Designing a minibinder against a Fretibacterium HAD family phosphatase

The target is a HAD family phosphatase from Fretibacterium: MIDAVIFDMDGVMFDTETLNMRAWMEAGTLHGYVVTEEMVHAHIGANVQFTRNLMEKHFGPEFDFDAVRADRIRIAFEDIKENGMPVKPGLVELLDWLRGRGFRTAMATSSERRFVDFYLERSGIRHPFDVIVTGDMVTRSKPEPDIFLKAAEELRTEPVRCMVLEDSYNGIRAARAAGTVPVMIPDLLPPTLEMERLFHVKLDSLKEVAPLIEALNSEGGGAS

The starting minibinder is: MELEADVNLDERYVNVLAETDDGRLFVFPVSLEEVDGEFEATVNPKISIENGKVFFNGEEVDDEELLDAVADFAIESFEEALAQ

Computed backbone of the complex, before any changes:
């Protein structure tokens, strides 16, 4: 029986992939290079040095990685300021559905509060959560359960009745360790065998969450 | 053949960049699981960049020597990073 939903921010709520994709392609163009979608996908989740090595090998030694990356960052920030923060498909509908049915909602993110506030403002989502837990509110980060336990506590809801929506391996580890119901919605990386042992279910998008909650709560047979 | 690794200790995974002698580039995300005190690697999915084109490998890479080398390198890189 699910009574609350806890959202991770990055990769679940916001379409940062679209922002990064457009920004890399435009930054490449400014410097005379064609950065393709496939090239962006090839370094997703990698550190800066790996990305530098990949791009320098592909584009050659004249490629000024630092200059292109600086423009990518600037372009992404300007894109958010001008065009708003793109949300994942189904997010607004899900939040409306949850509120309309009396579910409690929380955001739990490793990000700082100032970035949370900026993204929410630029997304047009007004005051959508009963609880917001940021990384500075907990002592230990994911994969430790602290952030999800804090969210469940502030929601006044038992962890076993909280569904956690996550896209990351450490997020799923943390949700399982907290005793919540972990639902993996992969963004950029596919689930591993470990993830399959840890998540309750994998979904392809936020659009599938409301039907899942209905099914889970109906299987309880209206016992209470 | 040249291999480079980006180790993510927290997520227990390694990105491996492989450059073959003929200039093909491959990127392999490698997941690690500890079984009986040893790490086992799962190499999946695969992205290849050949002749200025990037290929998402919708078909499995059928180069057993390459896949074994990538898996071994990922395990060694992860263990080395752990020891630091």
């Amino acid at each position: 029986m699910i009574d609350a939903v806890i959202f991770d921010m990055d990769g679940v709520m916001f379409d940062t992939e679209t922002l990064n994709m457009r920004a890399w392609m435009e930054a490449g163009t400014l410097h005379g290079y064609v950065v393709t979608e496939e090239m962006v996908h090839a370094h997703i989740g990698a550190n800066v040095q790996f990305t530098r090595n990949l791009m320098e090998k592909h584009f050659g030694p004249e490629f000024d990685f630092d200059a292109v990356r600086a423009d990518r960052i600037r372009i992404a920030f300007e894109d958010i300021k001008e065009n708003g923060m793109p949300v994942k498909p189904g997010l607004v509908e899900l939040l409306d559905w949850l509120r309309g049915r009396g579910f409690r909602t929380a955001m739990a993110t490793s990000s700082e509060r100032r970035f949370v506030d900026f993204y929410l403002e630029r997304s047009g989502i007004r005051h959508p959560f009963d609880v917001i837990v940021t990384g500075d509110m907990v002592t230990r980060s994911k994969p430790e359960p602290d952030i999800f336990l804090k969210a469940a506590e502030e929601l006044r809801t038992e962890p076993v009745r909280c569904m956690v929506l996550e896209d990351s391996y450490n997020g799923i580890r943390a949700a399982r360790a907290a005793g919540t119901v972990p639902v993996m919605i992969p963004d950029l990386l596919p689930p591993t065998l470990e993830m399959e042992r840890l998540f309750h279910v994998k979904l392809d998008s936020l659009k599938e969450v409301a039907p899942l909650i209905e099914a889970l709560n109906s299987e309880g047979g209206g016992a209470s | 053949m040249e291999l480079e690794a980006d180790v993510n200790l927290d997520e227990r995974y390694v990105n491996v960049l492989a450059e073959t002698d003929d200039g093909r580039l491959f990127v392999f995300p490698v997941s690690l699981e500890e079984v009986d005190g040893e790490f086992e690697a799962t190499v999946n999915p695969k992205i290849s960049i050949e002749n200025g084109k990037v290929f998402f490998n919708g078909e499995e890479v059928d180069d057993e020597e390459l896949l074994d080398a990538v898996a071994d390198f990922a395990i060694e890189s992860f263990e080395e990073a752990l020891a630091q």

All structures and binding effects described here come from computation, not from experiment.

Design 1 makes p.Ala5Pro in the binder's first strand, with p.Pro29Phe and p.Ser31Asp in its third. The starting binder cannot be placed reliably on the target, so the old residues have no known contacts. What do these edits do?

Prediction: A large gain, and design 1 becomes the running best. Binder Phe29 rests against target Tyr169 and Pro190, binder Asp31 meets target Thr192, and binder Pro5 grazes target Phe50. An aromatic ring plausibly suits the tyrosine and proline surface, though the credit cannot be divided among the edits.

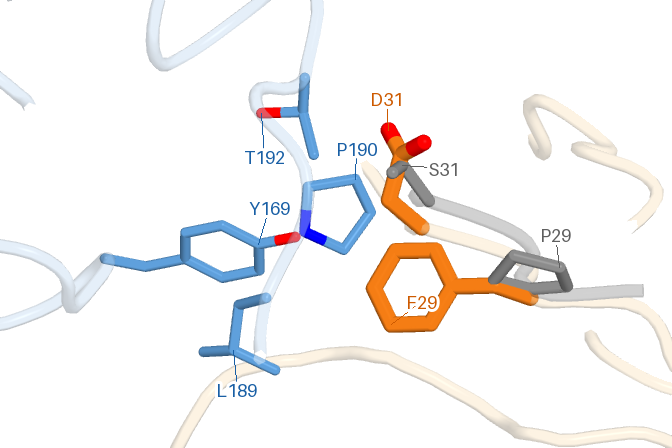
Edits p.Pro29Phe and p.Ser31Asp, with old side chains in gray, new ones in orange, and target Tyr169, Leu189, Pro190 and Thr192 in blue. Dashes in these pictures mark polar contacts in a single prediction; the text counts only contacts that most of the models share.

Design 2 makes p.Leu17Lys in the second strand, where the leucine lies against target Phe50, Asn53, Leu54 and Lys57. How does lysine fare here?

Prediction: The loss is large, and the binder no longer has a dependable placement. Lysine probably brings an unwelcome charge to a largely nonpolar patch, close to the target's own positive Lys57.

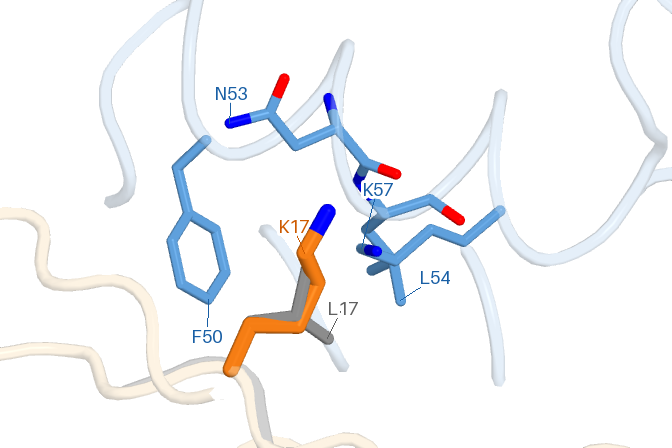
Edit p.Leu17Lys, laid onto the earlier pose, beside target Phe50, Asn53, Leu54 and Lys57.

Design 3 combines p.Glu2Val and p.Asp6Val in the first strand with p.Val54Asn in the fifth. Binder Glu2 forms a salt bridge with target Lys57. Binder Asp6 touches target Ala46, Asn47 and Phe50 and hydrogen bonds to that asparagine, while binder Val54 touches target Glu38 and His58. What follows?

Prediction: A large loss, with no reliable bound arrangement. Valine can supply neither the salt bridge nor the side-chain hydrogen bonds, which may explain it, but any of the edits could be responsible.

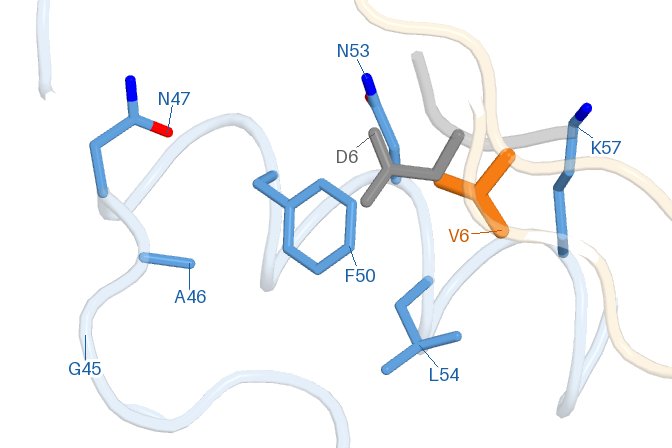
Edit p.Asp6Val, with target residues including Ala46, Asn47 and Phe50.

Design 4 makes p.Leu17Gly, removing the side chain that meets target Phe50, Asn53, Leu54 and Lys57. What is the effect?

Prediction: This brings a large loss and leaves the binder's position uncertain. Since glycine adds no charge, lost leucine packing is a likely cause shared with design 2. Glycine may also loosen the strand.

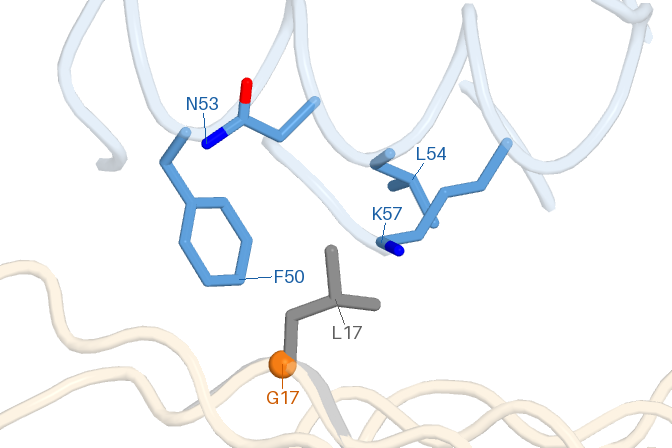
Edit p.Leu17Gly, laid onto the earlier pose, beside target Phe50, Asn53, Leu54 and Lys57.

Design 5 makes p.Asp6Ser alone. The aspartate sits against target Ala46, Asn47 and Phe50, hydrogen bonding to both the backbone and side chain of that asparagine. How does a smaller, neutral residue compare?

Prediction: A gain, making design 5 the running best. Binder Ser6 keeps those hydrogen bonds and still touches target Ala46 and Phe50. Elsewhere, binder Glu11 acquires a salt bridge to target Arg173, and binder Tyr13 and Asn15 reach target Gly45 and Ala46, respectively. Serine may let the sheet settle closer while still satisfying its polar partner.

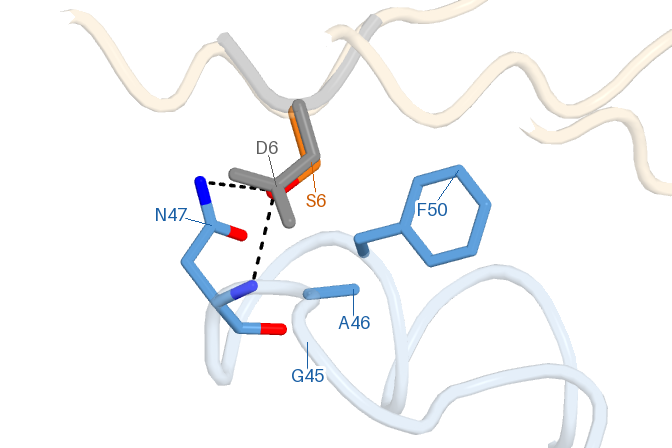
Edit p.Asp6Ser, with target Gly45, Ala46, Asn47 and Phe50.

Design 6 makes p.Asp10Asn in a binder loop, where the aspartate hydrogen bonds to target Asn170. What happens when the acid becomes an amide?

Prediction: The result is a loss. Binder Asn10 bonds to target Asn170 through its own backbone instead, and the salt bridge from binder Glu11 to target Arg173 disappears. The carboxylate may help hold this loop in position.

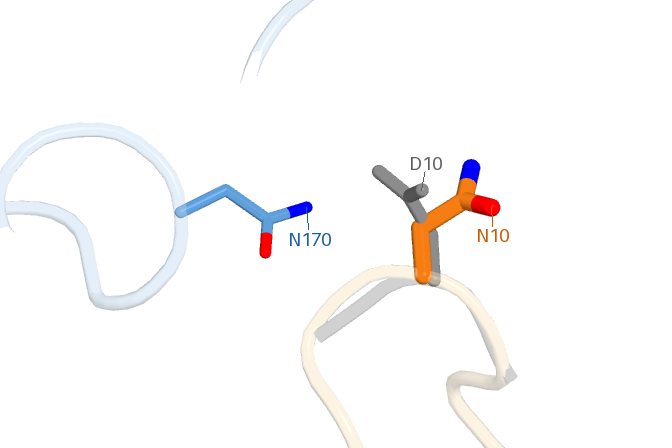
Edit p.Asp10Asn, with target Asn170.

Design 7 makes p.Arg12Glu in the second strand. The arginine forms a salt bridge with target Glu194 but also lies near the positive target Arg173. Which way does reversing the charge tip the balance?

Prediction: Toward a large loss, with no trustworthy placement for the binder. The pairing with target Glu194 probably matters more than the nearby like charge, and glutamate would turn that attraction into repulsion.

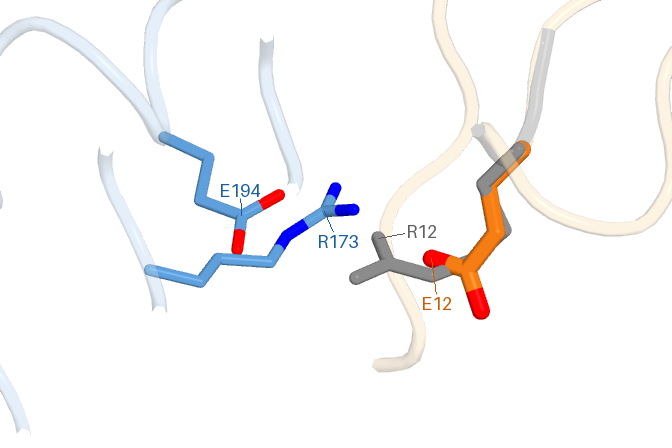
Edit p.Arg12Glu, laid onto the earlier pose, beside target Arg173 and Glu194.

Design 8 makes p.Phe29Tyr in the third strand, where the ring lies against target Tyr169, Leu189 and Pro190. What does an added hydroxyl do?

Prediction: It causes a large loss. Binder Tyr29 only brushes target Asn170, and binder Glu11 loses its packing with target Tyr169 and its hydrogen bonds to the target backbone. The hydroxyl may be hard to accommodate on this nonpolar patch, shifting the binder.

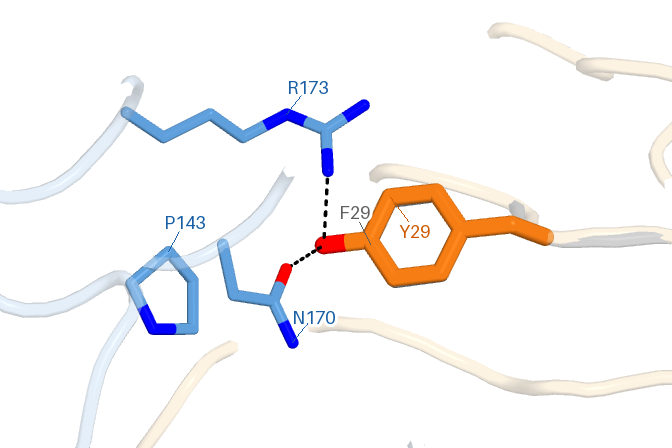
Edit p.Phe29Tyr, with the old binder laid onto the new pose, beside target Pro143, Asn170 and Arg173.

Design 9 makes p.Glu11Leu. This loop glutamate touches target Tyr169 and Asn170, hydrogen bonds to their backbones, and pairs with target Arg173. How does a nonpolar side chain fare?

Prediction: A large loss follows, and the bound arrangement becomes uncertain. Leucine offers comparable bulk but no polar group, suggesting that this site depends on the glutamate's bonding ability.

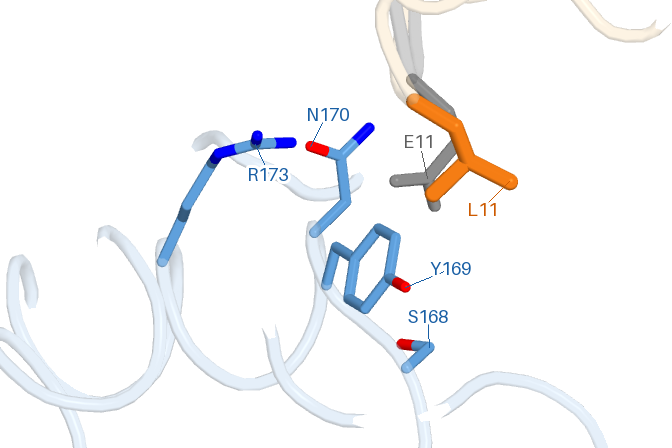
Edit p.Glu11Leu, with target Ser168, Tyr169, Asn170 and Arg173.

Design 10 makes p.Asp10Trp, replacing the loop aspartate that hydrogen bonds to target Asn170. What comes of a big aromatic ring here?

Prediction: A large loss. Binder Trp10 bonds to target Asn170 only through its own backbone, as asparagine does in design 6. Both edits remove the carboxylate, a likely common cost, and tryptophan's bulk may add to it.

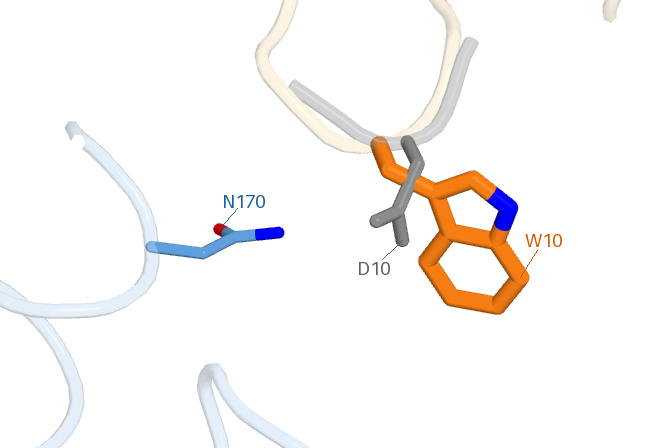
Edit p.Asp10Trp, with target Asn170.

Design 11 joins p.Gly52His in a loop with p.Val54Tyr and p.Phe56His in the fifth strand. The glycine just reaches target His58, while the valine and phenylalanine both rest on target Glu38. What is their combined effect?

Prediction: Essentially no change, so design 5 remains the running best. Binder His52 skims target His58, and target Glu38 stays in contact with binder Tyr54 but hardly meets binder His56. This region seems tolerant, although opposing effects could cancel.

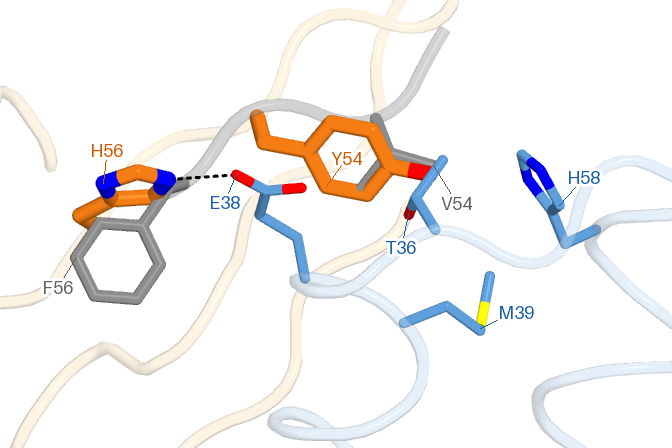
Edits p.Val54Tyr and p.Phe56His, with target Thr36, Glu38, Met39 and His58.

Design 12 makes p.Tyr13Phe in the second strand. The tyrosine touches target Gly45, Tyr169 and Leu189 and hydrogen bonds to the backbone of that glycine. What happens without its hydroxyl?

Prediction: Neither gain nor loss, and the edit is not kept. Binder Phe13 gives up the hydrogen bond but touches the same residues, so the ring appears to do most of the work.

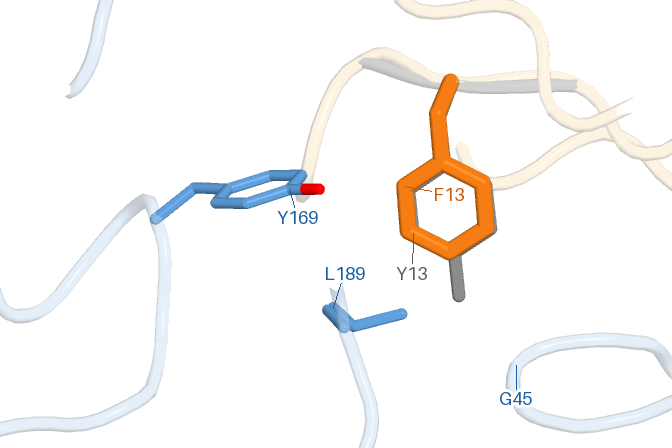
Edit p.Tyr13Phe, with target Gly45, Tyr169 and Leu189.

Design 13 makes p.Phe56Tyr in the fifth strand, where the phenylalanine leans on target Glu38. How does tyrosine compare?

Prediction: The two are about level, and phenylalanine stays. Binder Tyr56 keeps the contact with target Glu38. Unlike binder position 29, this site seems to have room for a hydroxyl, though no particular use for it.

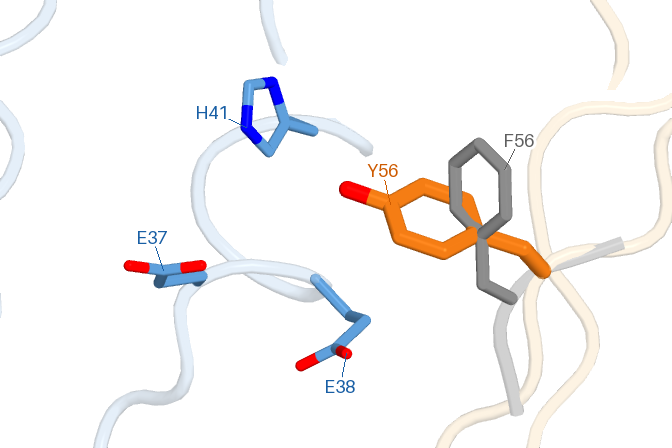
Edit p.Phe56Tyr, with target Glu37, Glu38 and His41.

Design 14 makes p.Asn15Phe in the second strand. The asparagine hydrogen bonds to the backbone of target Gly45 and touches target Ala46 and Phe50. What does trading an amide for a ring bring?

Prediction: It brings a gain, and design 14 takes over as the running best. Binder Phe15 loses the hydrogen bond but nestles against target Gly45, Ala46, Phe50 and Leu189. Broader nonpolar contact, spanning parts of the target far apart in sequence, probably outweighs the lost bond.

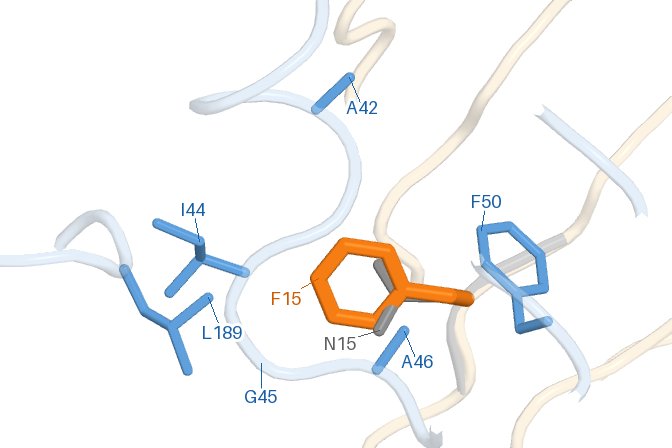
Edit p.Asn15Phe, with target residues including Gly45, Ala46, Phe50 and Leu189.

Design 15 applies p.Glu11Leu to this new running best. Here the glutamate touches target Tyr169 and Asn170, hydrogen bonds to the latter's backbone, and bonds through its own backbone to target Arg173. How does leucine do in this setting?

Prediction: Again the loss is large. Binder Leu11 retains only a contact with target Asn170. Because there is no salt bridge to lose this time, the glutamate's hydrogen bonding and fit against the target's backbone are the likelier common explanation.

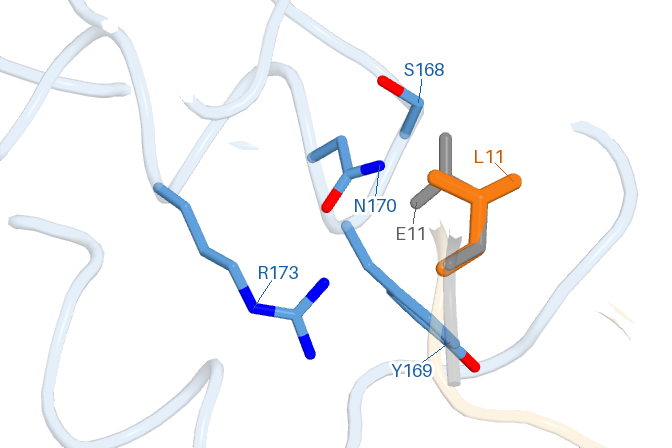
Edit p.Glu11Leu, beside target Ser168, Tyr169, Asn170 and Arg173.

Design 16 combines p.Glu4Gly in the first strand, p.Glu11Arg in the loop and p.Lys46Ile in the fourth strand. Binder Glu4 touches and hydrogen bonds to target Asn53, binder Glu11 engages target Tyr169, Asn170 and Arg173, and binder Lys46 lies on target Ala42. Where does this combination lead?

Prediction: To a large loss. Binder Gly4 scarcely reaches target Phe50 and Asn53, while binder Ile46 still meets target Ala42. Binder Arg11 forms a salt bridge with target Asp167 and contacts target Tyr169, and binder Val54 reaches target His58. However, binder Asp10 loses its backbone bond to target Asn170, and binder Tyr13 and Leu17 part from target Tyr169 and Lys57, respectively. The new contacts apparently fail to repay the disruption, though no single edit can be blamed.

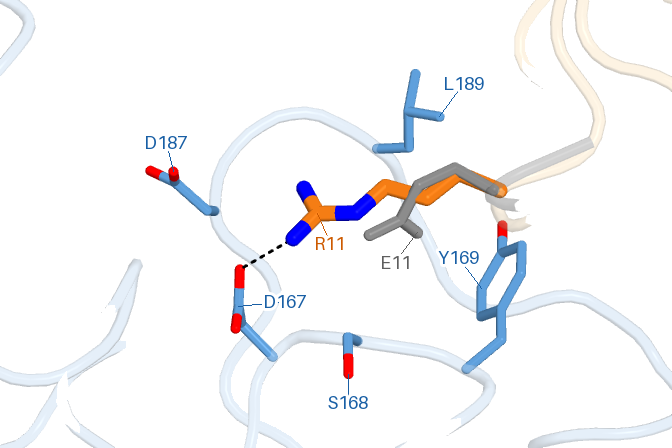
Edit p.Glu11Arg, with the old binder laid onto the new pose, beside target residues including Asp167 and Tyr169.

Design 17 makes p.Leu17Tyr, where the leucine contacts target Phe50, Asn53, Leu54 and Lys57. What does a larger, aromatic side chain do?

Prediction: The outcome is a large loss. Binder Tyr17 keeps those partners except target Asn53, but binder Leu25, Val27 and Ile47 lose touch with target Lys57, Ala42 and Glu38, respectively. The ring may prop the sheet away from the target. Taken with lysine and glycine, this suggests a site suited to leucine's size and nonpolar character.

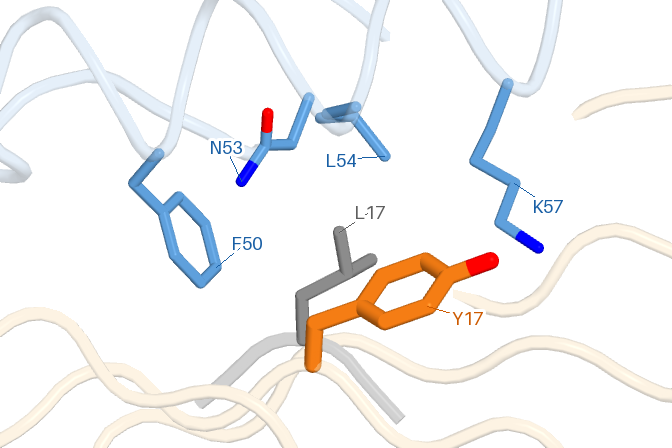
Edit p.Leu17Tyr, with target Phe50, Asn53, Leu54 and Lys57.

The best design overall is design 14, which carries p.Ala5Pro, p.Asp6Ser, p.Asn15Phe, p.Pro29Phe and p.Ser31Asp. It shows a large predicted gain over the start, and its interface is modelled with confidence.

Its sequence is: MELEPSVNLDERYVFVLAETDDGRLFVFFVDLEEVDGEFEATVNPKISIENGKVFFNGEEVDDEELLDAVADFAIESFEEALAQ

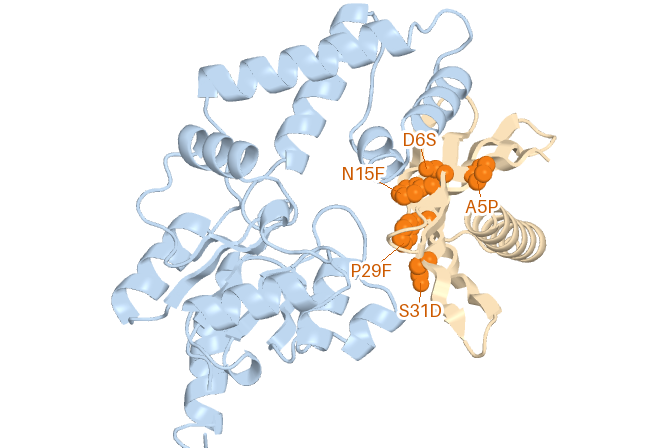
The whole final complex, with the target in pale blue, the binder in pale orange, and side chains that differ from the start as orange spheres.

Against this target, the predictions favor a sheet with closely fitted nonpolar side chains. Binder Leu17 covers target Phe50 and Leu54, binder Phe15 spans target Phe50 and Leu189, and binder Phe29 lies on target Tyr169, Leu189 and Pro190. Either tyrosine or phenylalanine serves at binder positions 13 and 56.

Around that core, they favor particular polar residues on the binder: a small serine at position 6 for target Asn47, aspartate at 10 and glutamate at 11 for the region around target Asn170, and a positive arginine at 12 for target Glu194. Binder positions 52 and 54 appear more forgiving, though they were changed only alongside other edits.

The predictions disfavor lysine, glycine or tyrosine at binder position 17, an added hydroxyl at 29, charge reversal at 12, and every tested replacement of the acids at 10 and 11.